The target is a Dabb family protein from a Clostridiales bacterium.

Target sequence: MVRHIVAWDFREEYSDDEQKMYGDKIKRELENLKNLIEGIVSIEVLTKAMFSSDADILLDCIFEDEEAYKVYQSHPEHQRVATYVVRPRTCNRKCFDYYMD

Starting antibody Fv, numbered sequentially along each chain: VH: EVQLVESGGGLIQPGGSLRLSCAASGLTLSDYAMSWVRQAPGKGLEWVSVIIANGGTYYADSVKGRFTISRDNSKNTLYLQMNSLRAEDTAVYYCARFKLDKDSWGQGTLVTVSS VL: DIQMTQSPSSLSASVGDRVTITCQASQDIIDNLNWYQQKPGKAPKLLIYDASILLTGVPSRFSGSGSGTDFTFTISSLQPEDIATYYCQQYYSLRLTFGQGTRLEIK

Backbone model:
């Protein structure tokens, strides 16, 4: 299995109310990819960062294998969410990919 | 201030080719999904093509294989190469930035395909 | 492609009237829907995104609601400057389809 973790901040121009609303949409759309893309073992988005967090949003995703992750990267549903949901609302993206065995 | 300025429209015969340009200022094109949207005289809006931040391109079925969207990041300019033009391609062509809370459109450029 | 069907295709209303326009998606798009206003000879302007969120500076008489497949755009009290054609657009697909438009006129 492969683990894919991504951290982002909300763009600086957004208010607390906007950040809450955008976080809810990002969580809903990213987590729904499990229903749209084969090979996702689990997917969770955390938006309630504690004061000690350096980032605002975390994606934690596990894929069946490296091939499933490559399919996800190019999948039209993933590209849609990244393009129309995540990227317009976020910045400072950092990605952490690991083998799990 | 964000500005998008289209150019390159004109009168062309069927089967001809034309290249539209969209010069951007106040934004970096490669940060956004950028679209071409057209509107035939007296008709509704029709999405034509998009280029997304990673360079992926997508096309409406009516133009696929004939039109090519591209960008030149050094000139901050979006392009639409239109080949094998048909009368039904006659429209005002807009470039547009996808940013939900602040959408940006150019003024449009007219393409007329007529014998 | 996701087809967007607007209703009605045109309507006439008096100043002060409540105006309602509907948009139906051919599949569940959740709330991934924009409403645009286009005045003659002008580029479209975004009024509403995510089905219900007004852009800053858009008058409060405009509103949007709905999710899934059925969406509604409302002008609570029509003003003369609201004469335009209105379009819905989905972004649940990379292929960003529009409704056919609703032309709004003053009686």
């Amino acid at each position: 299995m492969v683990r894919h973790i991504v951290a982002w901040d909300f763009r600086e121009e957004y208010s607390d109310d906007e950040q809450k609303m955008y976080g809810d949409k990002i969580k809903r759309e990213l987590e729904n990819l499990k229903n749209l893309i084969e090979g996702i073992v689990s997917i969770e988005v955390l938006t309630k960062a504690m004061f000690s967090s350096d980032a605002d949003i975390l994606l934690d995703c596990i894929f069946e294998d490296e091939e499933a992750y490559k399919v996800y990267q190019s999948h039209p549903e993933h590209q849609r969410v990244a393009t129309y949901v995540v990227r317009p609302r976020t910045c400072n993206r950092k990605c952490f990919d690991y083998y799990m065995d | 201030e964000v500005q998008l300025v289209e150019s390159g429209g004109g009168l062309i015969q069927p089967g001809g080719s034309l290249r539209l340009s969209c010069a951007a200022s106040g934004l970096t094109l490669s940060d956004y999904a950028m679209s071409w949207v057209r509107q035939a005289p007296g008709k509704g809006l029709e999405w034509v093509s998009v280029i997304i931040a990673n360079g992926g391109t997508y096309y409406a079925d009516s133009v696929k294989g004939r039109f090519t969207i591209s960008r030149d990041n050094s000139k901050n300019t979006l392009y639409l190469q239109m080949n094998s033009l048909r009368a039904e391609d006659t429209a005002v062509y807009y470039c547009a930035r996808f940013k939900l809370d602040k959408d940006s459109w150019g003024q449009g450029t007219l393409v007329t395909v007529s014998s | 492609d996701i087809q967007m069907t607007q209703s009605p295709s045109s309507l006439s209303a008096s100043v002060g009237d409540r105006v309602t326009i509907t948009c139906q998606a051919s599949q569940d798009i959740i709330d991934n829907l924009n409403w645009y206003q286009q005045k003659p000879g002008k580029a479209p302007k975004l009024l509403i995104y995510d089905a219900s969120i007004l852009l800053t500076g858009v008058p409060s008489r405009f509103s949007g609601s709905g999710s899934g497949t059925d969406f509604t755009f409302t002008i609570s009290s029509l003003q003369p400057e609201d004469i335009a054609t209105y379009y819905c657009q989905q972004y649940y697909s990379l292929r960003l389809t529009f409704g056919q438009g609703t032309r709004l006129e003053i009686k």

All structures and outcomes described here are computed predictions, plausible but not confirmed by measurement.

What happens with heavy-chain Y32W, in CDR-H1? The modelled interaction gets stronger, and this design becomes the parent, the best so far and the basis for the next step. The tyrosine only grazes target Arg11, whereas the tryptophan rests against it, and light-chain Tyr91 also gains contact with target Lys25. The broader ring probably offers a better surface for the long arginine side chain.

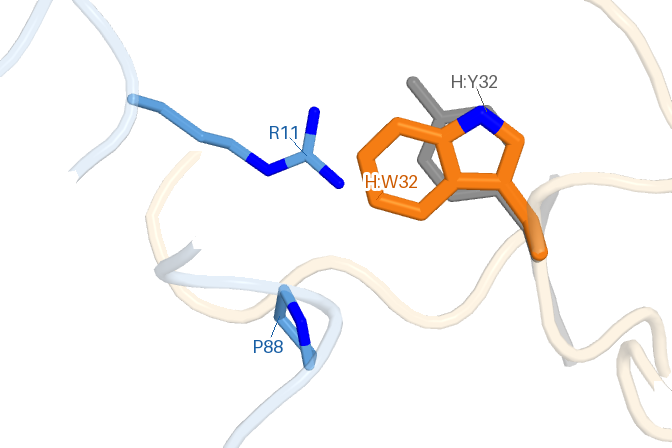
Heavy-chain Y32W, with the old side chain in gray, the new one in orange, and target Arg11 and Pro88 in blue. The close-ups each come from a single predicted structure, whose polar contacts are dashed; the discussion ignores those that don't recur across predictions.

How does light-chain Y92N, in CDR-L3, fare? It is superior by the score and is carried forward. The backbone hydrogen bond to target Arg80 survives, but the ring's packing against that arginine goes, as does the packing of light-chain Tyr91 against target Lys25. Those losses do not explain the gain, though they suggest that this position has no need of a ring.

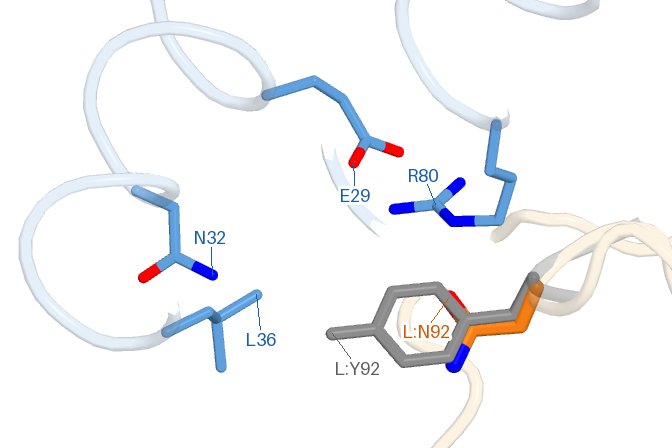
Light-chain Y92N beside target Glu29, Asn32, Leu36 and Arg80.

What comes of pairing heavy-chain F98Q with light-chain Y91S? The modelled interaction is about as strong as before, so the parent stays. In CDR-H3, heavy-chain Phe98 lies against target Tyr84 and Pro88, while the glutamine finds no lasting partner. The light-chain serine gives up the tyrosine's hydrogen bond to target Lys25 and only brushes Arg80 and Tyr84.

Heavy-chain neighbours may compensate: Ala33 meets target Tyr84, and Lys99 and Leu100 meet target Pro88, although the loop loses contacts with target Tyr14.

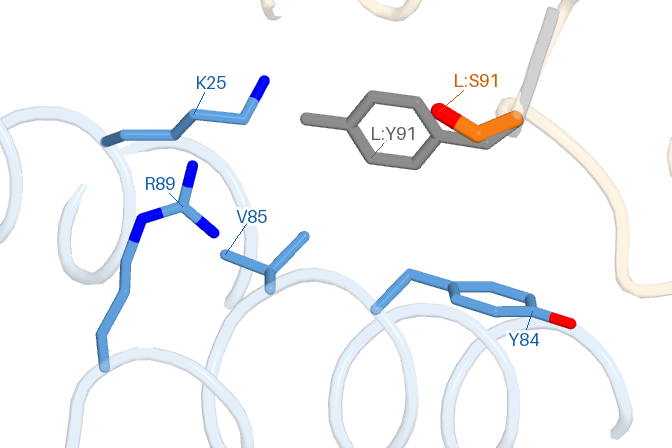
Light-chain Y91S with target Lys25, Tyr84, Val85 and Arg89.

Where do heavy-chain K99D and light-chain L94I lead? Together they strengthen the modelled interaction, and both enter the parent. Heavy-chain Lys99 forms a salt bridge with target Glu13 and a hydrogen bond with Tyr14, but it also sits near the like charge of target Arg11. The aspartate sheds all of these and just skims target Pro88. In the resulting design, heavy-chain Lys102 engages target Glu13 and Tyr14.

In CDR-L3, light-chain Ile94 trades target Gln79 for Thr83 while keeping its hold on Arg80 and Tyr84. Elsewhere in the heavy chain, Tyr58 settles against target Pro76 and Gln79, Leu100 reaches target Tyr22, and Phe98 leaves target Tyr84. Less repulsion or a better fit along the helix could account for the gain, but neither substitution is tested alone.

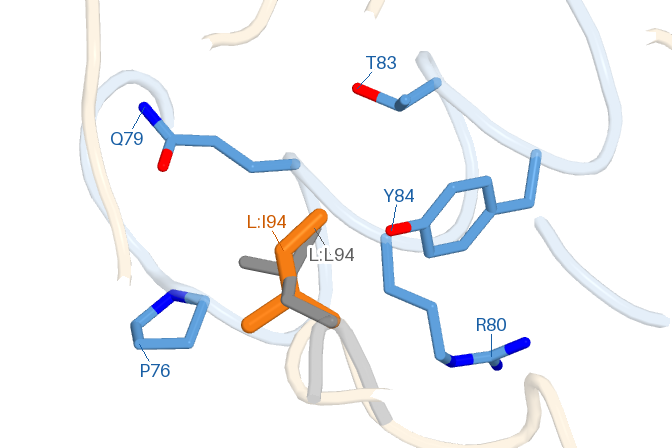
Light-chain L94I among target Pro76, Gln79, Arg80, Thr83 and Tyr84.

Does heavy-chain G56S, in CDR-H2, make a difference? By the score it is level with the parent, and it is not kept. The glycine has no regular contact with the target, while the serine hydrogen-bonds to target Gln79. Such a bond may do little more than replace bonds to water.

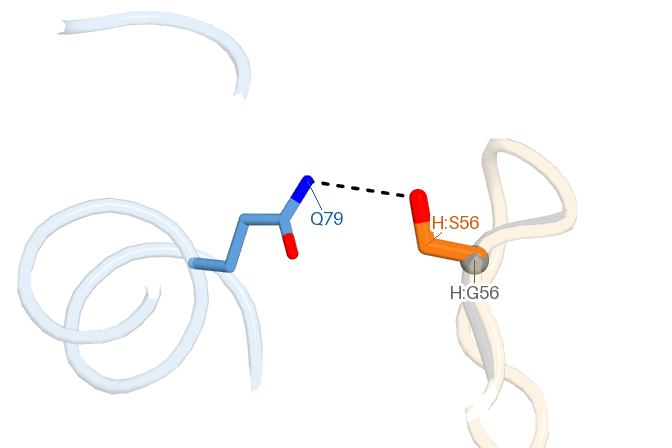
Heavy-chain G56S next to target Gln79.

What if heavy-chain A53V and F98Q come together? The modelled interaction gets weaker, and both are dropped. In CDR-H2, the valine presses against target Arg87, which the alanine hardly reaches. The glutamine lightly touches target Tyr84, where this parent's phenylalanine has no settled contact.

Meanwhile, heavy-chain Tyr58 loses its packing against target Pro76 and Gln79, and heavy-chain Leu100 leaves target Tyr22. These losses may outweigh the gains, which include a salt bridge from light-chain Asp50 to target Lys25, but the blame cannot be assigned to either substitution.

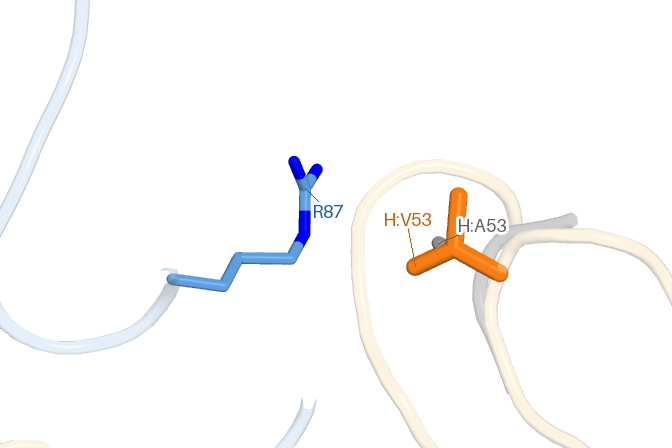
Heavy-chain A53V alongside target Arg87.

How does the design respond to heavy-chain A33V, in CDR-H1? The result is inferior by the score, so alanine remains. Valine makes fuller contact with target Thr83, but heavy-chain Tyr58 parts from target Pro76, and light-chain Tyr91 loses its hydrogen bond and packing with target Lys25. The branched side chain may nudge the antibody out of position, with effects on both chains.

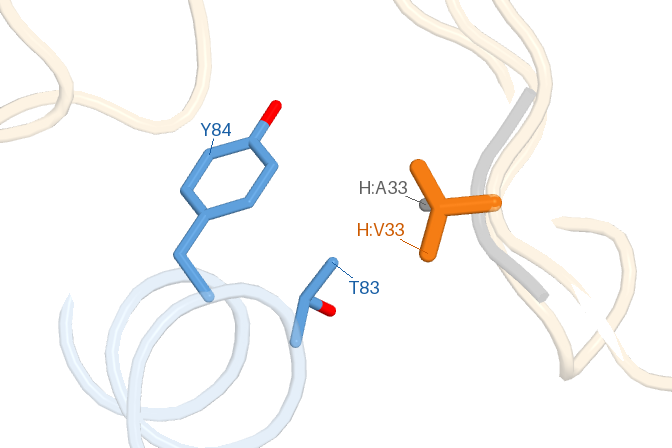
Heavy-chain A33V near target Thr83 and Tyr84.

What does heavy-chain D101E do in CDR-H3? It leaves the modelled interaction essentially unchanged, and the parent stands. The aspartate grazes target Tyr14, while the longer glutamate brings its negative charge near target Glu18. Heavy-chain Asp99 gains packing against target Pro88, so any repulsion seems either mild or offset.

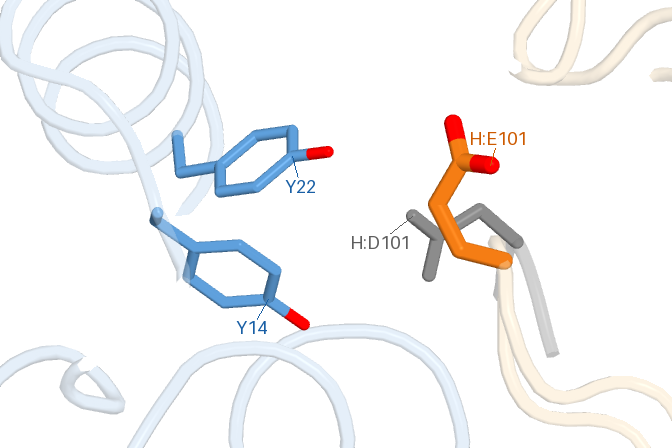
Heavy-chain D101E with target Tyr14 and Tyr22.

What is the effect of light-chain Y91N, in CDR-L3? The score hardly moves, and tyrosine is retained. Asparagine still lies against target Tyr84, but it lacks the tyrosine's hydrogen bond and packing with target Lys25 and its backbone hydrogen bond to Arg80. Heavy-chain Ile52 also loses target Thr83. Light-chain Asp50, however, forms a salt bridge with target Lys25, and this change of partner may make up the difference.

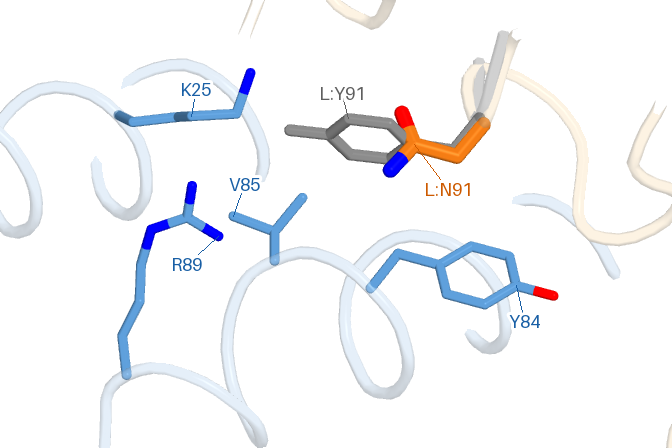
Light-chain Y91N beside target Lys25, Tyr84, Val85 and Arg89.

How about the framework substitution Y49F in the light chain? Modelled binding holds roughly steady, and the parent is kept. Phenylalanine preserves the ring contact with target Tyr22 but has no hydroxyl to hydrogen-bond to it. That bond apparently contributes little.

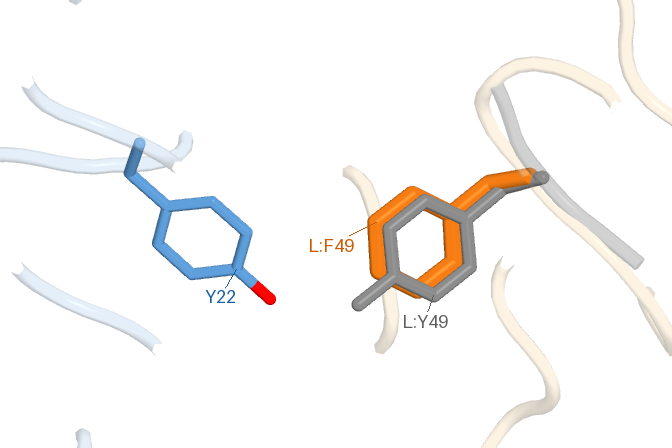
Light-chain Y49F and target Tyr22.

What results from combining heavy-chain G56S with light-chain Y91N? The pair is comparable to the parent by the score, and neither is adopted. Each repeats its separate behaviour: the serine bonds to target Gln79, and the asparagine keeps target Tyr84 while releasing Lys25 and Arg80. Light-chain Asp50 again pairs with target Lys25. There is no sign that the substitutions reinforce each other.

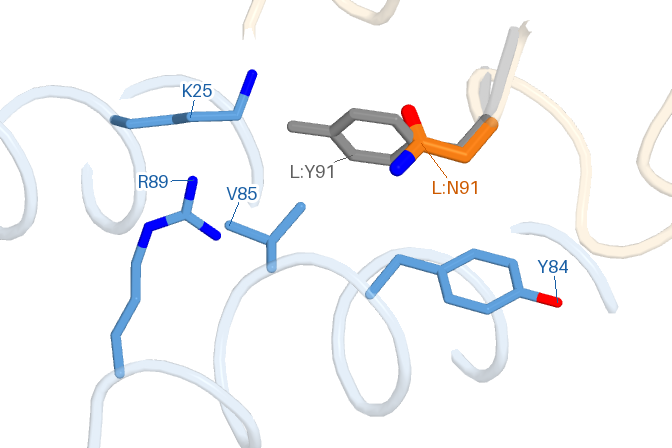
Light-chain Y91N in this pairing, with target Lys25, Tyr84, Val85 and Arg89.

And if light-chain Y91N comes with heavy-chain A53V instead? The modelled interaction is neither clearly stronger nor weaker, leaving the parent in place. The asparagine brings the same exchange of contacts as before. This time the valine makes no stable contact with the target, so its earlier packing against target Arg87 seems to depend on the surrounding residues.

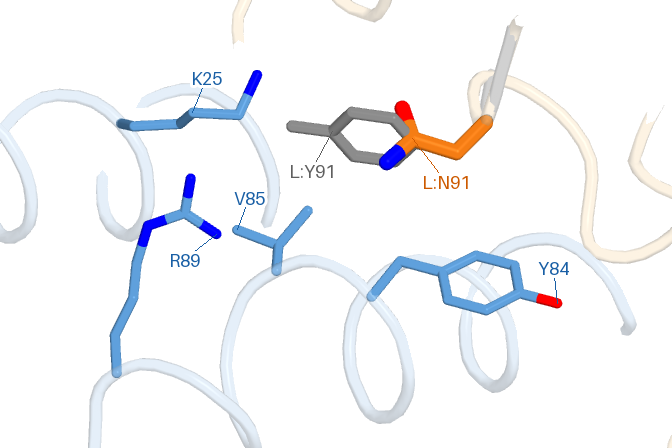
Target Lys25, Tyr84, Val85 and Arg89 around light-chain Y91N.

How do heavy-chain D101E and light-chain N92G perform together? They roughly match the parent by the score and are set aside. The glutamate again approaches target Glu18, and light-chain Tyr91 loses its hydrogen bond to target Lys25. Glycine maintains the backbone hydrogen bond to target Arg80, which suggests that the main chain does the useful work at light-chain position 92.

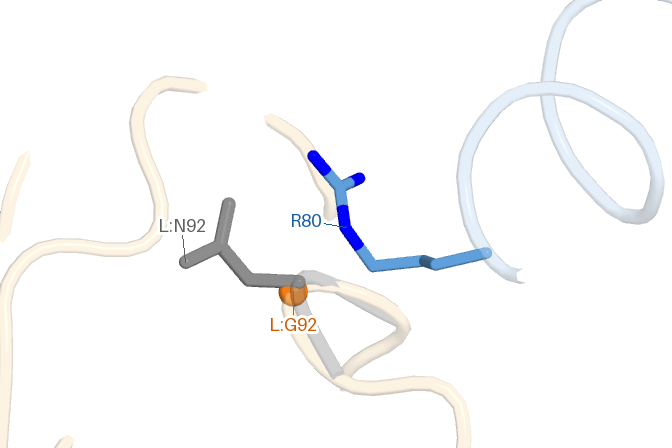
Light-chain N92G next to target Arg80.

What follows from heavy-chain D101M? The modelled interaction stays much the same, and aspartate remains. The flexible, uncharged methionine lies along target Glu13 and Tyr14, and heavy-chain Phe98 regains target Tyr84. In exchange, heavy-chain Lys102 loses its salt bridge with target Glu13, and heavy-chain Leu100 loses target Tyr22. Gains and losses appear to cancel.

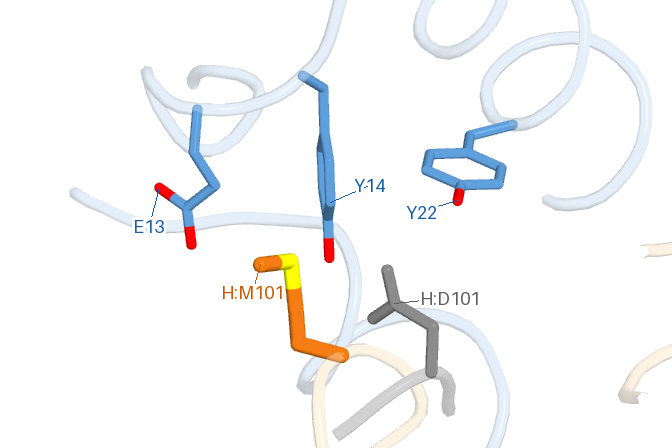
Heavy-chain D101M among target Glu13, Tyr14 and Tyr22.

What does a step with heavy-chain L100I and light-chain N92Y bring? It weakens the modelled interaction and is not carried forward. The isoleucine keeps the leucine's contacts with target Tyr22 and Arg89 and adds Pro88. The restored tyrosine again leans on target Arg80, but light-chain Tyr91 loses its backbone hydrogen bond to that residue. Undoing the favorable Y92N is a plausible cause, although the isoleucine's share is unknown.

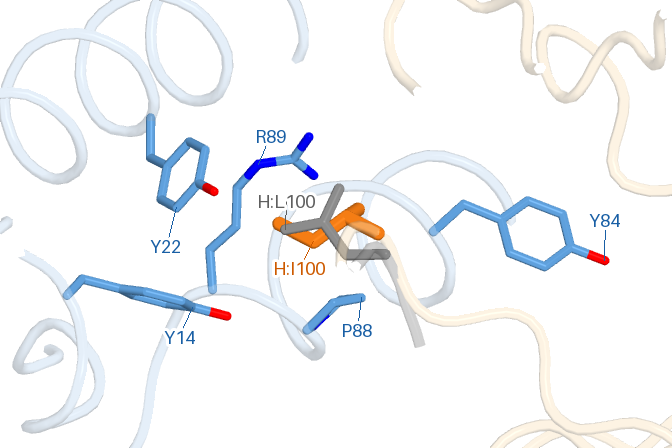
Heavy-chain L100I with target Tyr14, Tyr22, Tyr84, Pro88 and Arg89.

The best design overall carries heavy-chain Y32W and K99D with light-chain Y92N and L94I. It is far superior to the starting antibody by the score, and its interface is predicted with confidence.

Final sequence: VH: EVQLVESGGGLIQPGGSLRLSCAASGLTLSDWAMSWVRQAPGKGLEWVSVIIANGGTYYADSVKGRFTISRDNSKNTLYLQMNSLRAEDTAVYYCARFDLDKDSWGQGTLVTVSS VL: DIQMTQSPSSLSASVGDRVTITCQASQDIIDNLNWYQQKPGKAPKLLIYDASILLTGVPSRFSGSGSGTDFTFTISSLQPEDIATYYCQQYNSIRLTFGQGTRLEIK

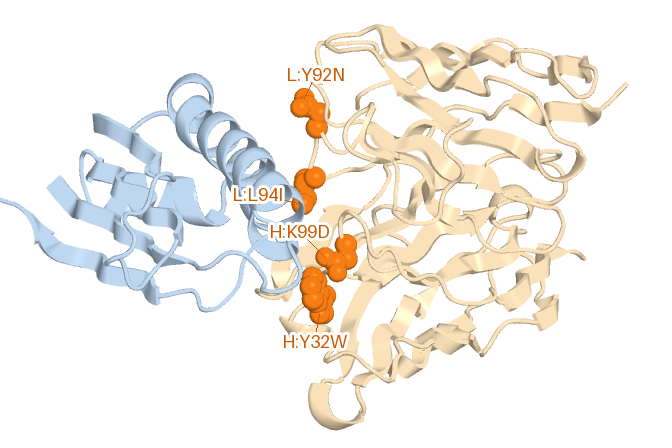
The whole final complex, with the target in pale blue, the antibody in pale orange, and the side chains that differ from the start as orange spheres.

The predictions favor a binder that covers the target's helical stretch from Pro76 to Tyr84 with aliphatic and aromatic side chains, here heavy-chain Ile52 and Tyr58 and light-chain Tyr91, Ile94 and Leu96. Backbone hydrogen bonds to target Arg80, Tyr84 and Arg87 accompany this packing. On the other contacted helix, target Met21 and Tyr22 meet light-chain Ile53 and Tyr49, while the basic target residues Lys25 and Arg28 pair with acidic light-chain Asp31. Light-chain Asp50 likewise pairs with target Arg89, and heavy-chain Lys102 with target Glu13. Most of these antibody positions are never varied, so their roles rest on the modelled contacts.

The clearest predicted preferences are for a large aromatic at heavy-chain position 32, against target Arg11, and for a small residue such as asparagine over tyrosine at light-chain position 92. Heavy-chain Asp99 and light-chain Ile94 are favored as a pair. Heavy-chain positions 56 and 101 and light-chain positions 49 and 91 tolerate the alternatives tried without benefit. The predictions argue against valine at heavy-chain position 33, heavy-chain A53V together with F98Q, and heavy-chain L100I together with light-chain N92Y, each of which adds local packing while giving up contacts elsewhere in the interface.